Target, a thioredoxin from Candidatus Berkelbacteria: MPGKVEELKEKEFNDKTKKGIVLLDFWAKWCHTCKTVEPHLDEIANKYHGKMKFYKVNVNENPWLSSRFGVMSLPNILILKNGKVIEQIIGLVSKKAIEDKIKKVLL

Starting binder, a nanobody of 118 residues: EVQLQESGGGLVQAGGSLRLSCAASGSIRKIYQAGWYRQAPGKQREVVAVINDSGKTYYVDSVKGRFTISRDNAKNTVYLQMNSLKPEDTAVYYCNVMLYSDDFRAEWGKGTLVTVSS

Predicted complex (target, then binder):
Amino acid sequence: MPGKVEELKEKEFNDKTKKGIVLLDFWAKWCHTCKTVEPHLDEIANKYHGKMKFYKVNVNENPWLSSRFGVMSLPNILILKNGKVIEQIIGLVSKKAIEDKIKKVLL
Amino acid sequence: EVQLQESGGGLVQAGGSLRLSCAASGSIRKIYQAGWYRQAPGKQREVVAVINDSGKTYYVDSVKGRFTISRDNAKNTVYLQMNSLKPEDTAVYYCNVMLYSDDFRAEWGKGTLVTVSS
């Protein structure tokens, strides 16, 4: 089945992100460029299905999570390895830029 | 550009109170959400309190019932009322904000030191 970027809420965060490689996409409805990035992440999530997990976090509904990671602007993409942030991508970026970071992490 | 200035810190006895202020100045970008953070010596910066645009608030467990975050949108100012202070609240306190902007962000300020003596 195709991979997807699943919505993640505060209560399930630790259980879903403490192991393996996880990408977190922080977004909000008012964020115009987040909508440009979302299709890139949908395609990437499908391509890397089974190798890592992909979640999105609505900052209005989960201000604690975004603040915990010091997320001060959107779009904001974090890559975690075993619960620790190892990469961050801020702002409007190309699909290739995101994928290059993922390839680096999966090496 | 948005600039942040924290104030209101100082030395206080355990059980005392302090009110921190964070003034945001510069661009007329509206604040989407604001937070107070603290960093004790030798520890990582941790989030203490958050308030979003709708007024919904969140607190770390260790300060619930003692600290209150609030904001004055007309003044672009964020407050942290700290009551029943404990020595473990000793830290440099920082504010930060997320703006309604894809392009603009506030940088961390210098912070304000809060020292709670036993």
């Amino acid at each position: 089945m195709p991979g997807k970027v699943e919505e993640l809420k505060e209560k399930e965060f630790n259980d879903k992100t403490k192991k393996g490689i996880v990408l977190l996409d922080f977004w909000a409805k008012w964020c115009h460029t987040c909508k440009t990035v979302e299709p890139h992440l949908d395609e990437i999530a499908n391509k890397y299905h089974g190798k890592m997990k992909f979640y999105k976090v609505n900052v209005n509904e989960n201000p604690w999570l975004s603040s915990r990671f010091g997320v001060m602007s959107l779009p904001n993409i974090l890559i975690l390895k075993n619960g620790k942030v190892i990469e961050q991508i801020i702002g409007l970026v190309s699909k290739k830029a995101i994928e290059d970071k993922i390839k680096k992490v999966l090496l | 550009e948005v600039q942040l200035q924290e104030s209101g810190g100082g030395l206080v006895q355990a059980g005392g109170s302090l009110r921190l202020s964070c003034a945001a100045s510069g661009s007329i970008r509206k604040i989407y959400q604001a937070g107070w953070y603290r960093q004790a010596p030798g520890k990582q910066r941790e989030v203490v309190a958050v308030i979003n645009d709708s007024g919904k608030t969140y607190y770390v467990d260790s300060v619930k019932g003692r600290f209150t975050i609030s904001r004055d949108n007309a003044k672009n100012t964020v407050y942290l009322q700290m009551n029943s202070l404990k020595p473990e609240d000793t830290a440099v306190y920082y504010c930060n904000v997320m703006l309604y902007s894809d392009d603009f962000r506030a940088e961390w300020g210098k912070g304000t030191l809060v020292t709670v003596s036993s």

The site took in target loop residues Ala28 to Cys31, Val59, Asn60 and Val71 to Leu74, along with helix residues including Thr33, Pro63, Trp64 and Ser67. The nanobody met it with its framework and all three binding loops, CDR1 to CDR3. Numbering is sequential along each chain and follows no antibody scheme. All structures and binding outcomes here were computed, and none was measured in an experiment.

## Variant 1: S101E

S101E in CDR3 was predicted to improve binding and was kept. Like the serine, Glu101 only grazed target Trp30. The gains lay nearby: binder Met98 packed against that tryptophan, and binder Asp103 formed hydrogen bonds to the backbone of target Leu74 and Leu92. The change may have acted indirectly, through the way the loop sat.

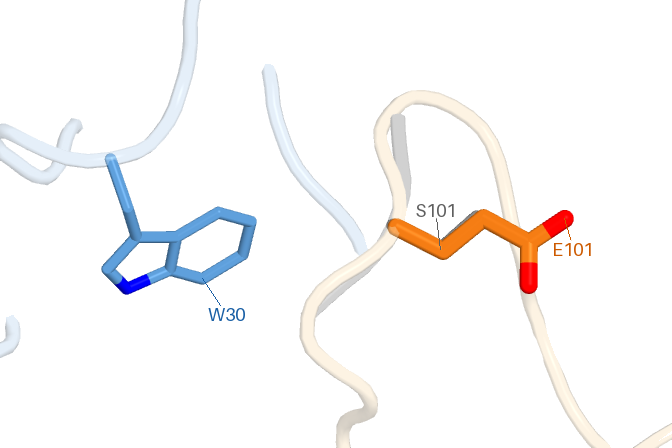
S101E beside target Trp30, with the old side chain in gray, the new one in orange and the target in blue. Here and below, any dashes link polar atoms that lie close in one sampled model; the text counts only contacts that most of the models share.

## Variant 2: Q33L and D53S

With Q33L in CDR1 and D53S in CDR2, predicted binding was stronger, and both were carried forward. Leu33 gave up the glutamine's hydrogen bonds to target Ser66 and Ser67, but kept target Pro63 and added Val59, nonpolar partners suited to leucine. Binder Asp53 had made no steady contact, whereas Ser53 hydrogen-bonded to target Asn60, taking over that role from binder Tyr32. Either change could have supplied the gain.

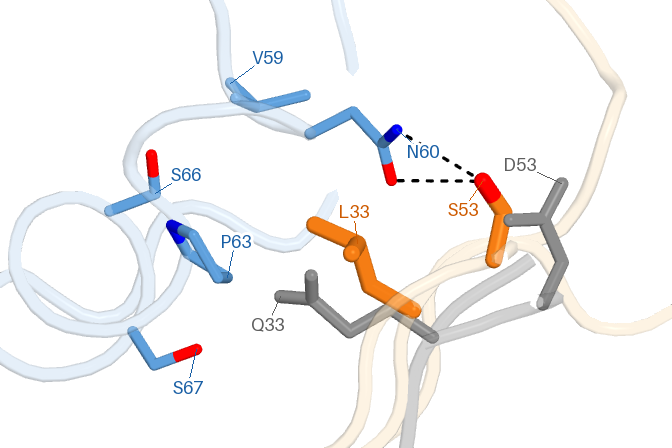
Q33L and D53S with target Val59, Asn60, Pro63, Ser66 and Ser67.

## Variant 3: V50L and Y58M

The CDR2 pair V50L and Y58M ranked far worse than the best design so far and was dropped. Binder Val50 and Tyr58 had both rested against target Pro63 and Trp64, and the variant could not be placed reliably. The longer leucine may have crowded this patch, though its effect was not separated from the loss of the ring.

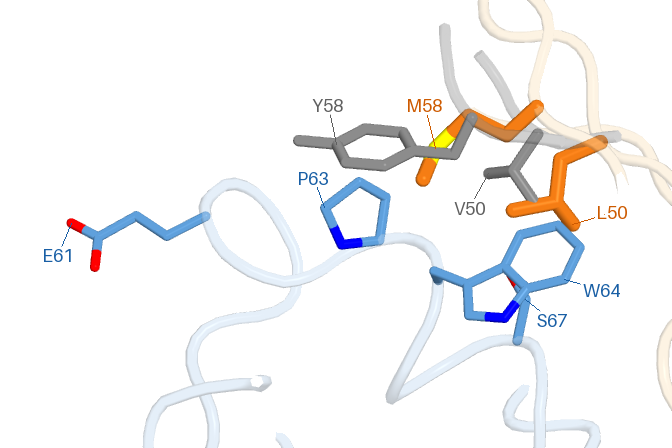
V50L and Y58M near target Pro63 and Trp64.

## Variant 4: Y58D, V97L and E101L

Y58D in CDR2, with V97L and E101L in CDR3, was predicted to impair binding greatly, and none was kept. No dependable complex emerged. Binder Val97 and Glu101 had only brushed the target, so a plausible cause was the short, charged aspartate replacing a ring that had covered target Pro63 and Trp64.

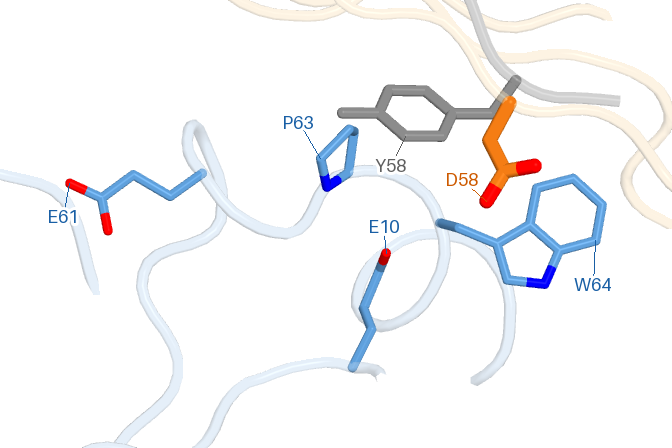
Y58D with target Glu10, Glu61, Pro63 and Trp64.

## Variant 5: M98F

M98F in CDR3 weakened predicted binding, so methionine stayed. It had reached target Trp30, Val59 and Val71 to Leu74, while phenylalanine held only Met72 to Leu74. Binder Tyr32 also lost its packing against target Ala28 and Val59. A rigid ring probably fitted this space less well than a flexible chain.

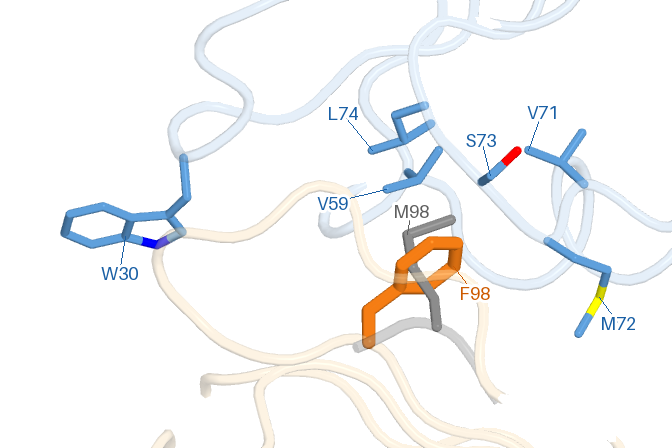
M98F among target Trp30, Val59 and Val71 to Leu74.

## Variant 6: Y58M, E101S and E107W

Y58M in CDR2, with E101S and E107W in CDR3, ranked better and became the best design so far. Met58 kept target Trp64 and exchanged Pro63 for Glu10. The restored Ser101 had no steady contact, and Trp107 skimmed target Met72 where the glutamate had lacked a partner.

Elsewhere, binder Phe104 gained packing against target Ala28 and Trp30, and binder Tyr37 a hydrogen bond to target Ser67, while binder Tyr32 and Asn96 lost some packing. No single change could be credited, but the tolerance of Met58 here pointed to V50L as the likelier problem in variant 3.

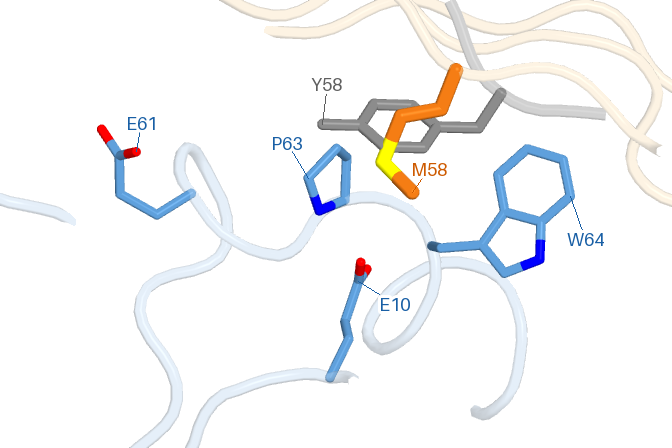
Y58M with target Glu10, Glu61, Pro63 and Trp64.

## Variant 7: M58Y and D103T

M58Y in CDR2 and D103T in CDR3 left predicted binding about the same and were not adopted. Tyr58 returned from target Glu10 to Pro63, still contacting Trp64. Thr103 retained the main-chain hydrogen bond with target Leu74, a kind of bond that needs no particular side chain. Both positions seemed to allow some choice.

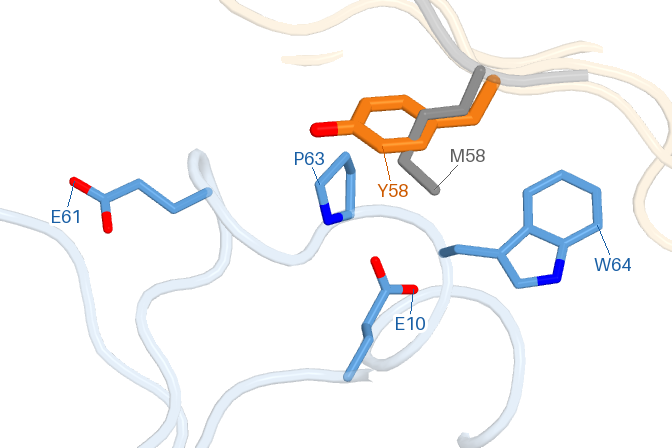
M58Y beside target Glu10, Pro63 and Trp64.

## Variant 8: Y59V and A106M

Predicted binding was weaker with Y59V in CDR2 and A106M in CDR3, and both were discarded. Binder position 59 still only grazed target Trp64, and Met106 kept the alanine's packing and backbone hydrogen bond with target Met72. Binder Tyr37 lost its packing against target Ser67, but the contacts did not clearly explain the decline.

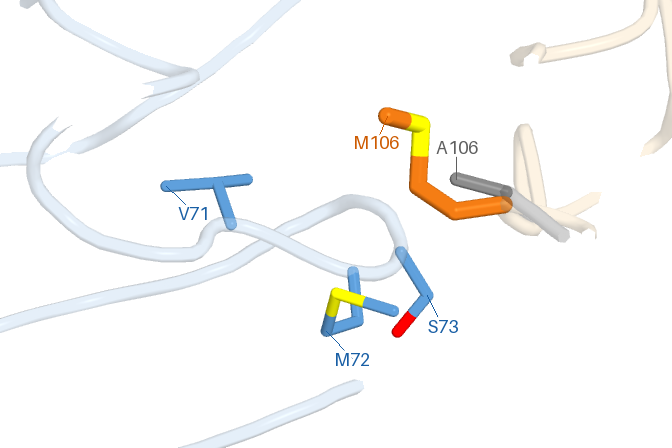
A106M beside target Val71, Met72 and Ser73.

## Variant 9: L33Q, M98N and D103T

L33Q in CDR1, with M98N and D103T in CDR3, ranked far worse and was set aside. Binder Leu33 had lain against target Val59 and Asn60, and binder Met98 against target Leu74. The variant had no trustworthy placement. Since Thr103 had been tolerated earlier, the two polar amides replacing hydrophobic side chains were the likelier cause.

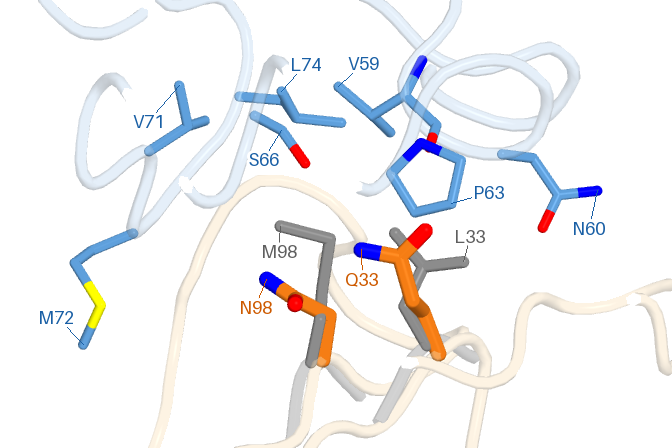
L33Q and M98N laid onto the earlier design's pose, near target Val59, Asn60, Met72 and Leu74.

## Variant 10: L33Q

L33Q alone was predicted to impair binding severely, so leucine stayed. This reversal was enough to leave the modelled complex uncertain, probably because an amide replaced the nonpolar packing against target Val59. Glutamine had made hydrogen bonds in the starting design, so its value apparently depended on the residues around it.

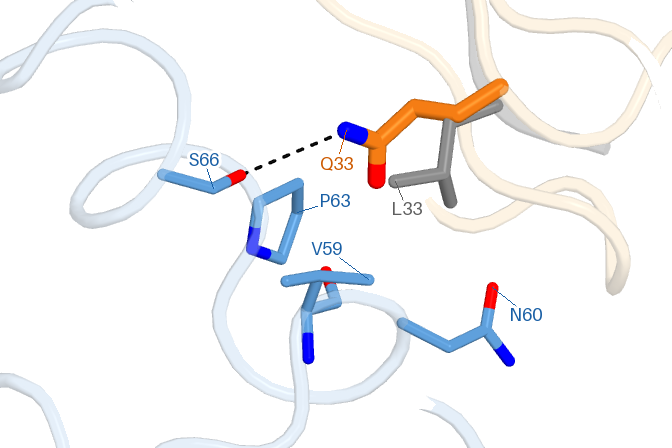
L33Q with target Val59, Asn60, Pro63 and Ser66.

## Variant 11: L33Q, N52S and A106E

Combining L33Q with N52S in CDR2 and A106E in CDR3 made predicted binding far weaker, and none was retained. Binder Asn52 had hydrogen-bonded to the backbone of target Asn60, and binder Ala106 to that of target Met72. The new contacts could not be established. Because L33Q alone caused a large loss, little could be learned about its companions.

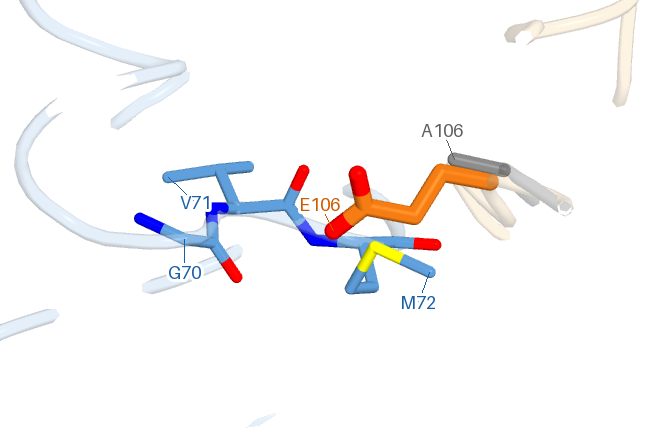
A106E laid onto the earlier design's pose, beside target Gly70, Val71 and Met72.

## Variant 12: N96M

N96M in CDR3 ranked worse and was rejected. The asparagine had lightly touched target Met72, whereas methionine brushed target Ser67, against which binder Tyr37 no longer packed. The longer side chain may have disturbed this area while adding no firm contact of its own.

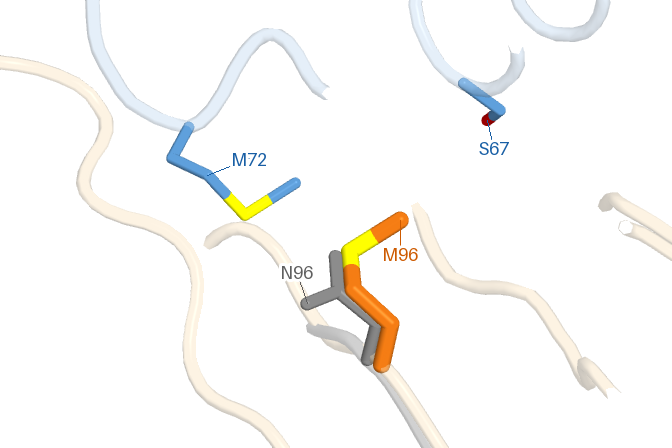
N96M with target Ser67 and Met72.

## Variant 13: M58H and N96M

M58H in CDR2 together with N96M was predicted to impair binding, and neither was kept. His58 contacted target Pro63 and Trp64 but lost Glu10, and Met96 had no steady partner. Binder Tyr100 gained packing against target Trp30, while binder Tyr37 again lost it against target Ser67. N96M could have accounted for the decline, leaving the effect of histidine unclear.

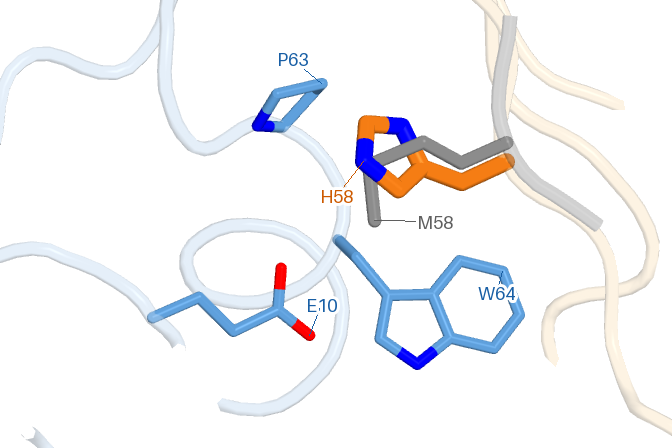
M58H with target Glu10, Pro63 and Trp64.

## Variant 14: L33I

With L33I in CDR1, predicted binding was essentially unchanged, and leucine was retained. Isoleucine met the same target residues, Val59 and Asn60, suggesting that hydrophobic character mattered more than branching. Binder Tyr37 lost its packing against target Ser67 here too, so that loss alone was a poor explanation for variants 8, 12 and 13.

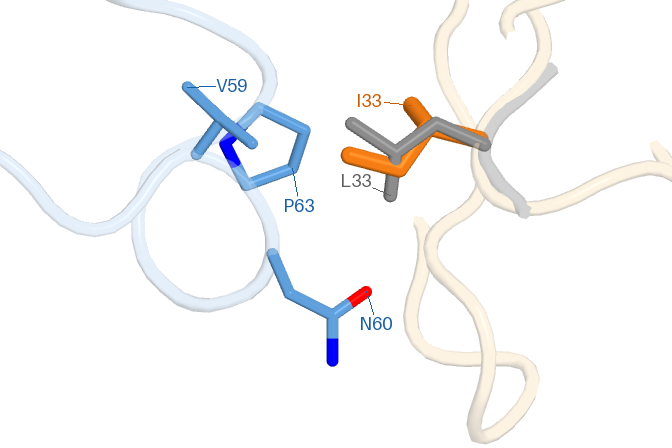
L33I beside target Val59, Asn60 and Pro63.

## Variant 15: Y100H, D102R and F104I

The CDR3 changes Y100H, D102R and F104I together ranked far worse and were dropped. Binder Tyr100 and Asp102 had made only glancing contacts, but Phe104 had nestled among target Ala28, Trp30, Cys31 and Leu74. Losing that ring was a likely cause, although the variant gave no reliable structure and the charge reversal at position 102 may have contributed.

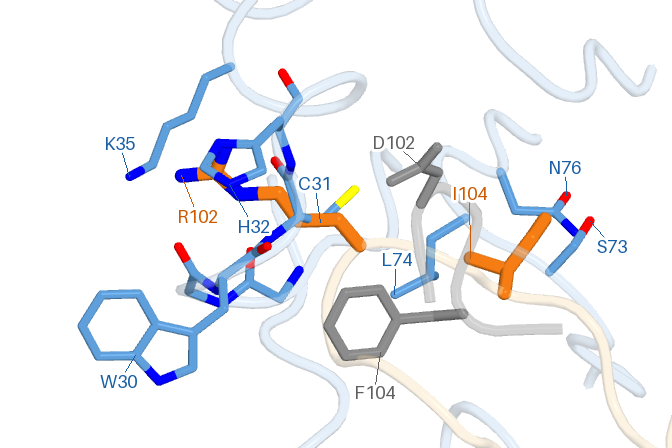
F104I and D102R laid onto the earlier design's pose, near target Ala28 to His32 and Leu74.

## Variant 16: Y32I and M58Y

Y32I in CDR1 with M58Y in CDR2 gave much weaker predicted binding and was not carried forward. Binder Tyr32 had contacted target Ala28 and Asn60, and the variant's placement was uncertain. Tyr58 had been tolerated in variant 7, which suggested that the shorter isoleucine could not replace the ring at position 32.

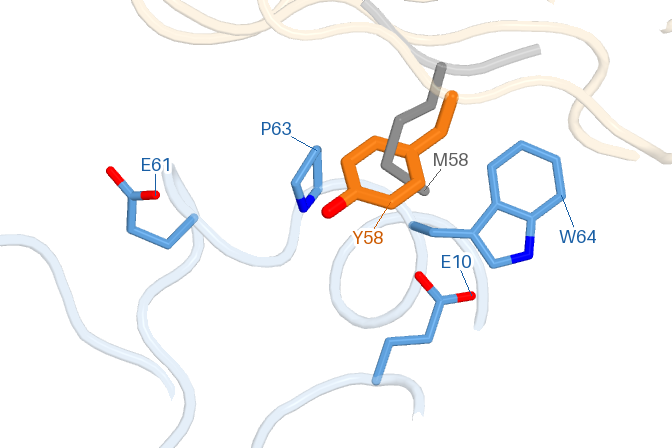
M58Y with target Glu10, Glu61, Pro63 and Trp64.

## Variant 17: Y32V, M58Y and A106E

Y32V, M58Y and A106E, one in each CDR, were predicted to impair binding greatly and were discarded. The nanobody shifted on the target. Val32 met target Trp30 instead of Ala28 and Asn60, Tyr58 lay against target Pro63 and Trp64, and binder Leu33 slid from target Val59 and Asn60 to Pro63. Glu106 made only faint contacts, without the alanine's backbone hydrogen bond to target Met72. Either the lost ring at 32 or the larger, charged residue at 106 could have driven the shift.

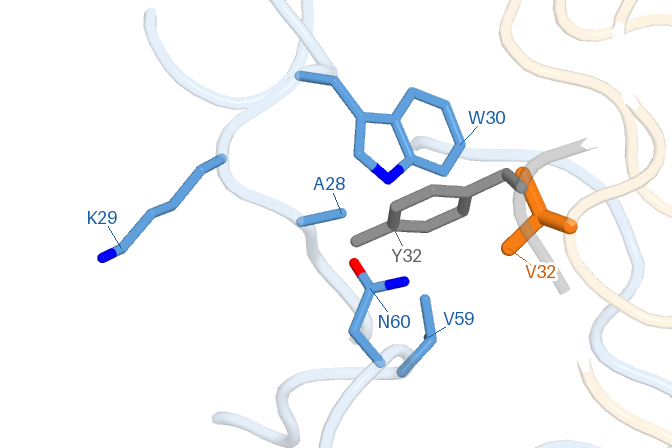
Y32V with target Ala28, Trp30, Val59 and Asn60.

## The resulting design

Variant 6 was the best overall, ranking far better than the start, with a confidently predicted interface. It carried Q33L, D53S, Y58M and E107W, and position 101 had returned to serine.

Final sequence: EVQLQESGGGLVQAGGSLRLSCAASGSIRKIYLAGWYRQAPGKQREVVAVINSSGKTMYVDSVKGRFTISRDNAKNTVYLQMNSLKPEDTAVYYCNVMLYSDDFRAWWGKGTLVTVSS

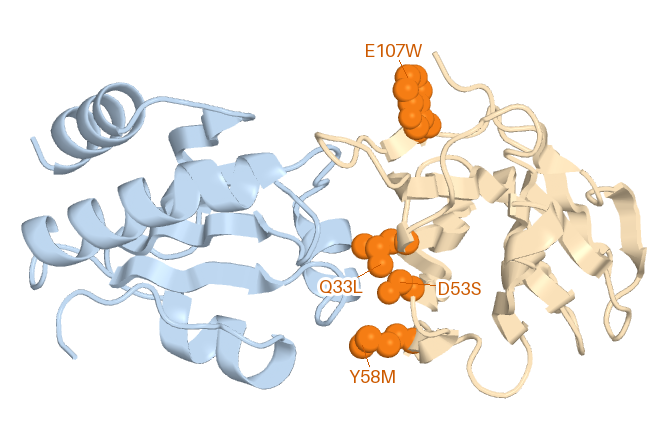
The final complex, with the target in pale blue, the binder in pale orange and the side chains that differ from the start as orange spheres.

The predictions favored a binder with aromatic rings at 32 and 104 against the target loop bearing Ala28, leucine or isoleucine at 33 against target Val59, and flexible methionine at 98 beside target Leu74. Binder Val47, Val50 and Val60 covered target Trp64, together with methionine or tyrosine at 58. Hydrogen bonds completed the modelled interface: binder Asn52 and Ser53 to target Asn60, binder Tyr37 to target Ser67, and the binder backbone at 103 and 106 to target Leu74 and Met72.

Single changes argued for avoiding glutamine at binder position 33, phenylalanine at 98 and methionine at 96. Less certainly, because they came with other changes, the predictions also disfavored losing the rings at 32 or 104, enlarging the side chains at 50 or 106, and placing aspartate at 58.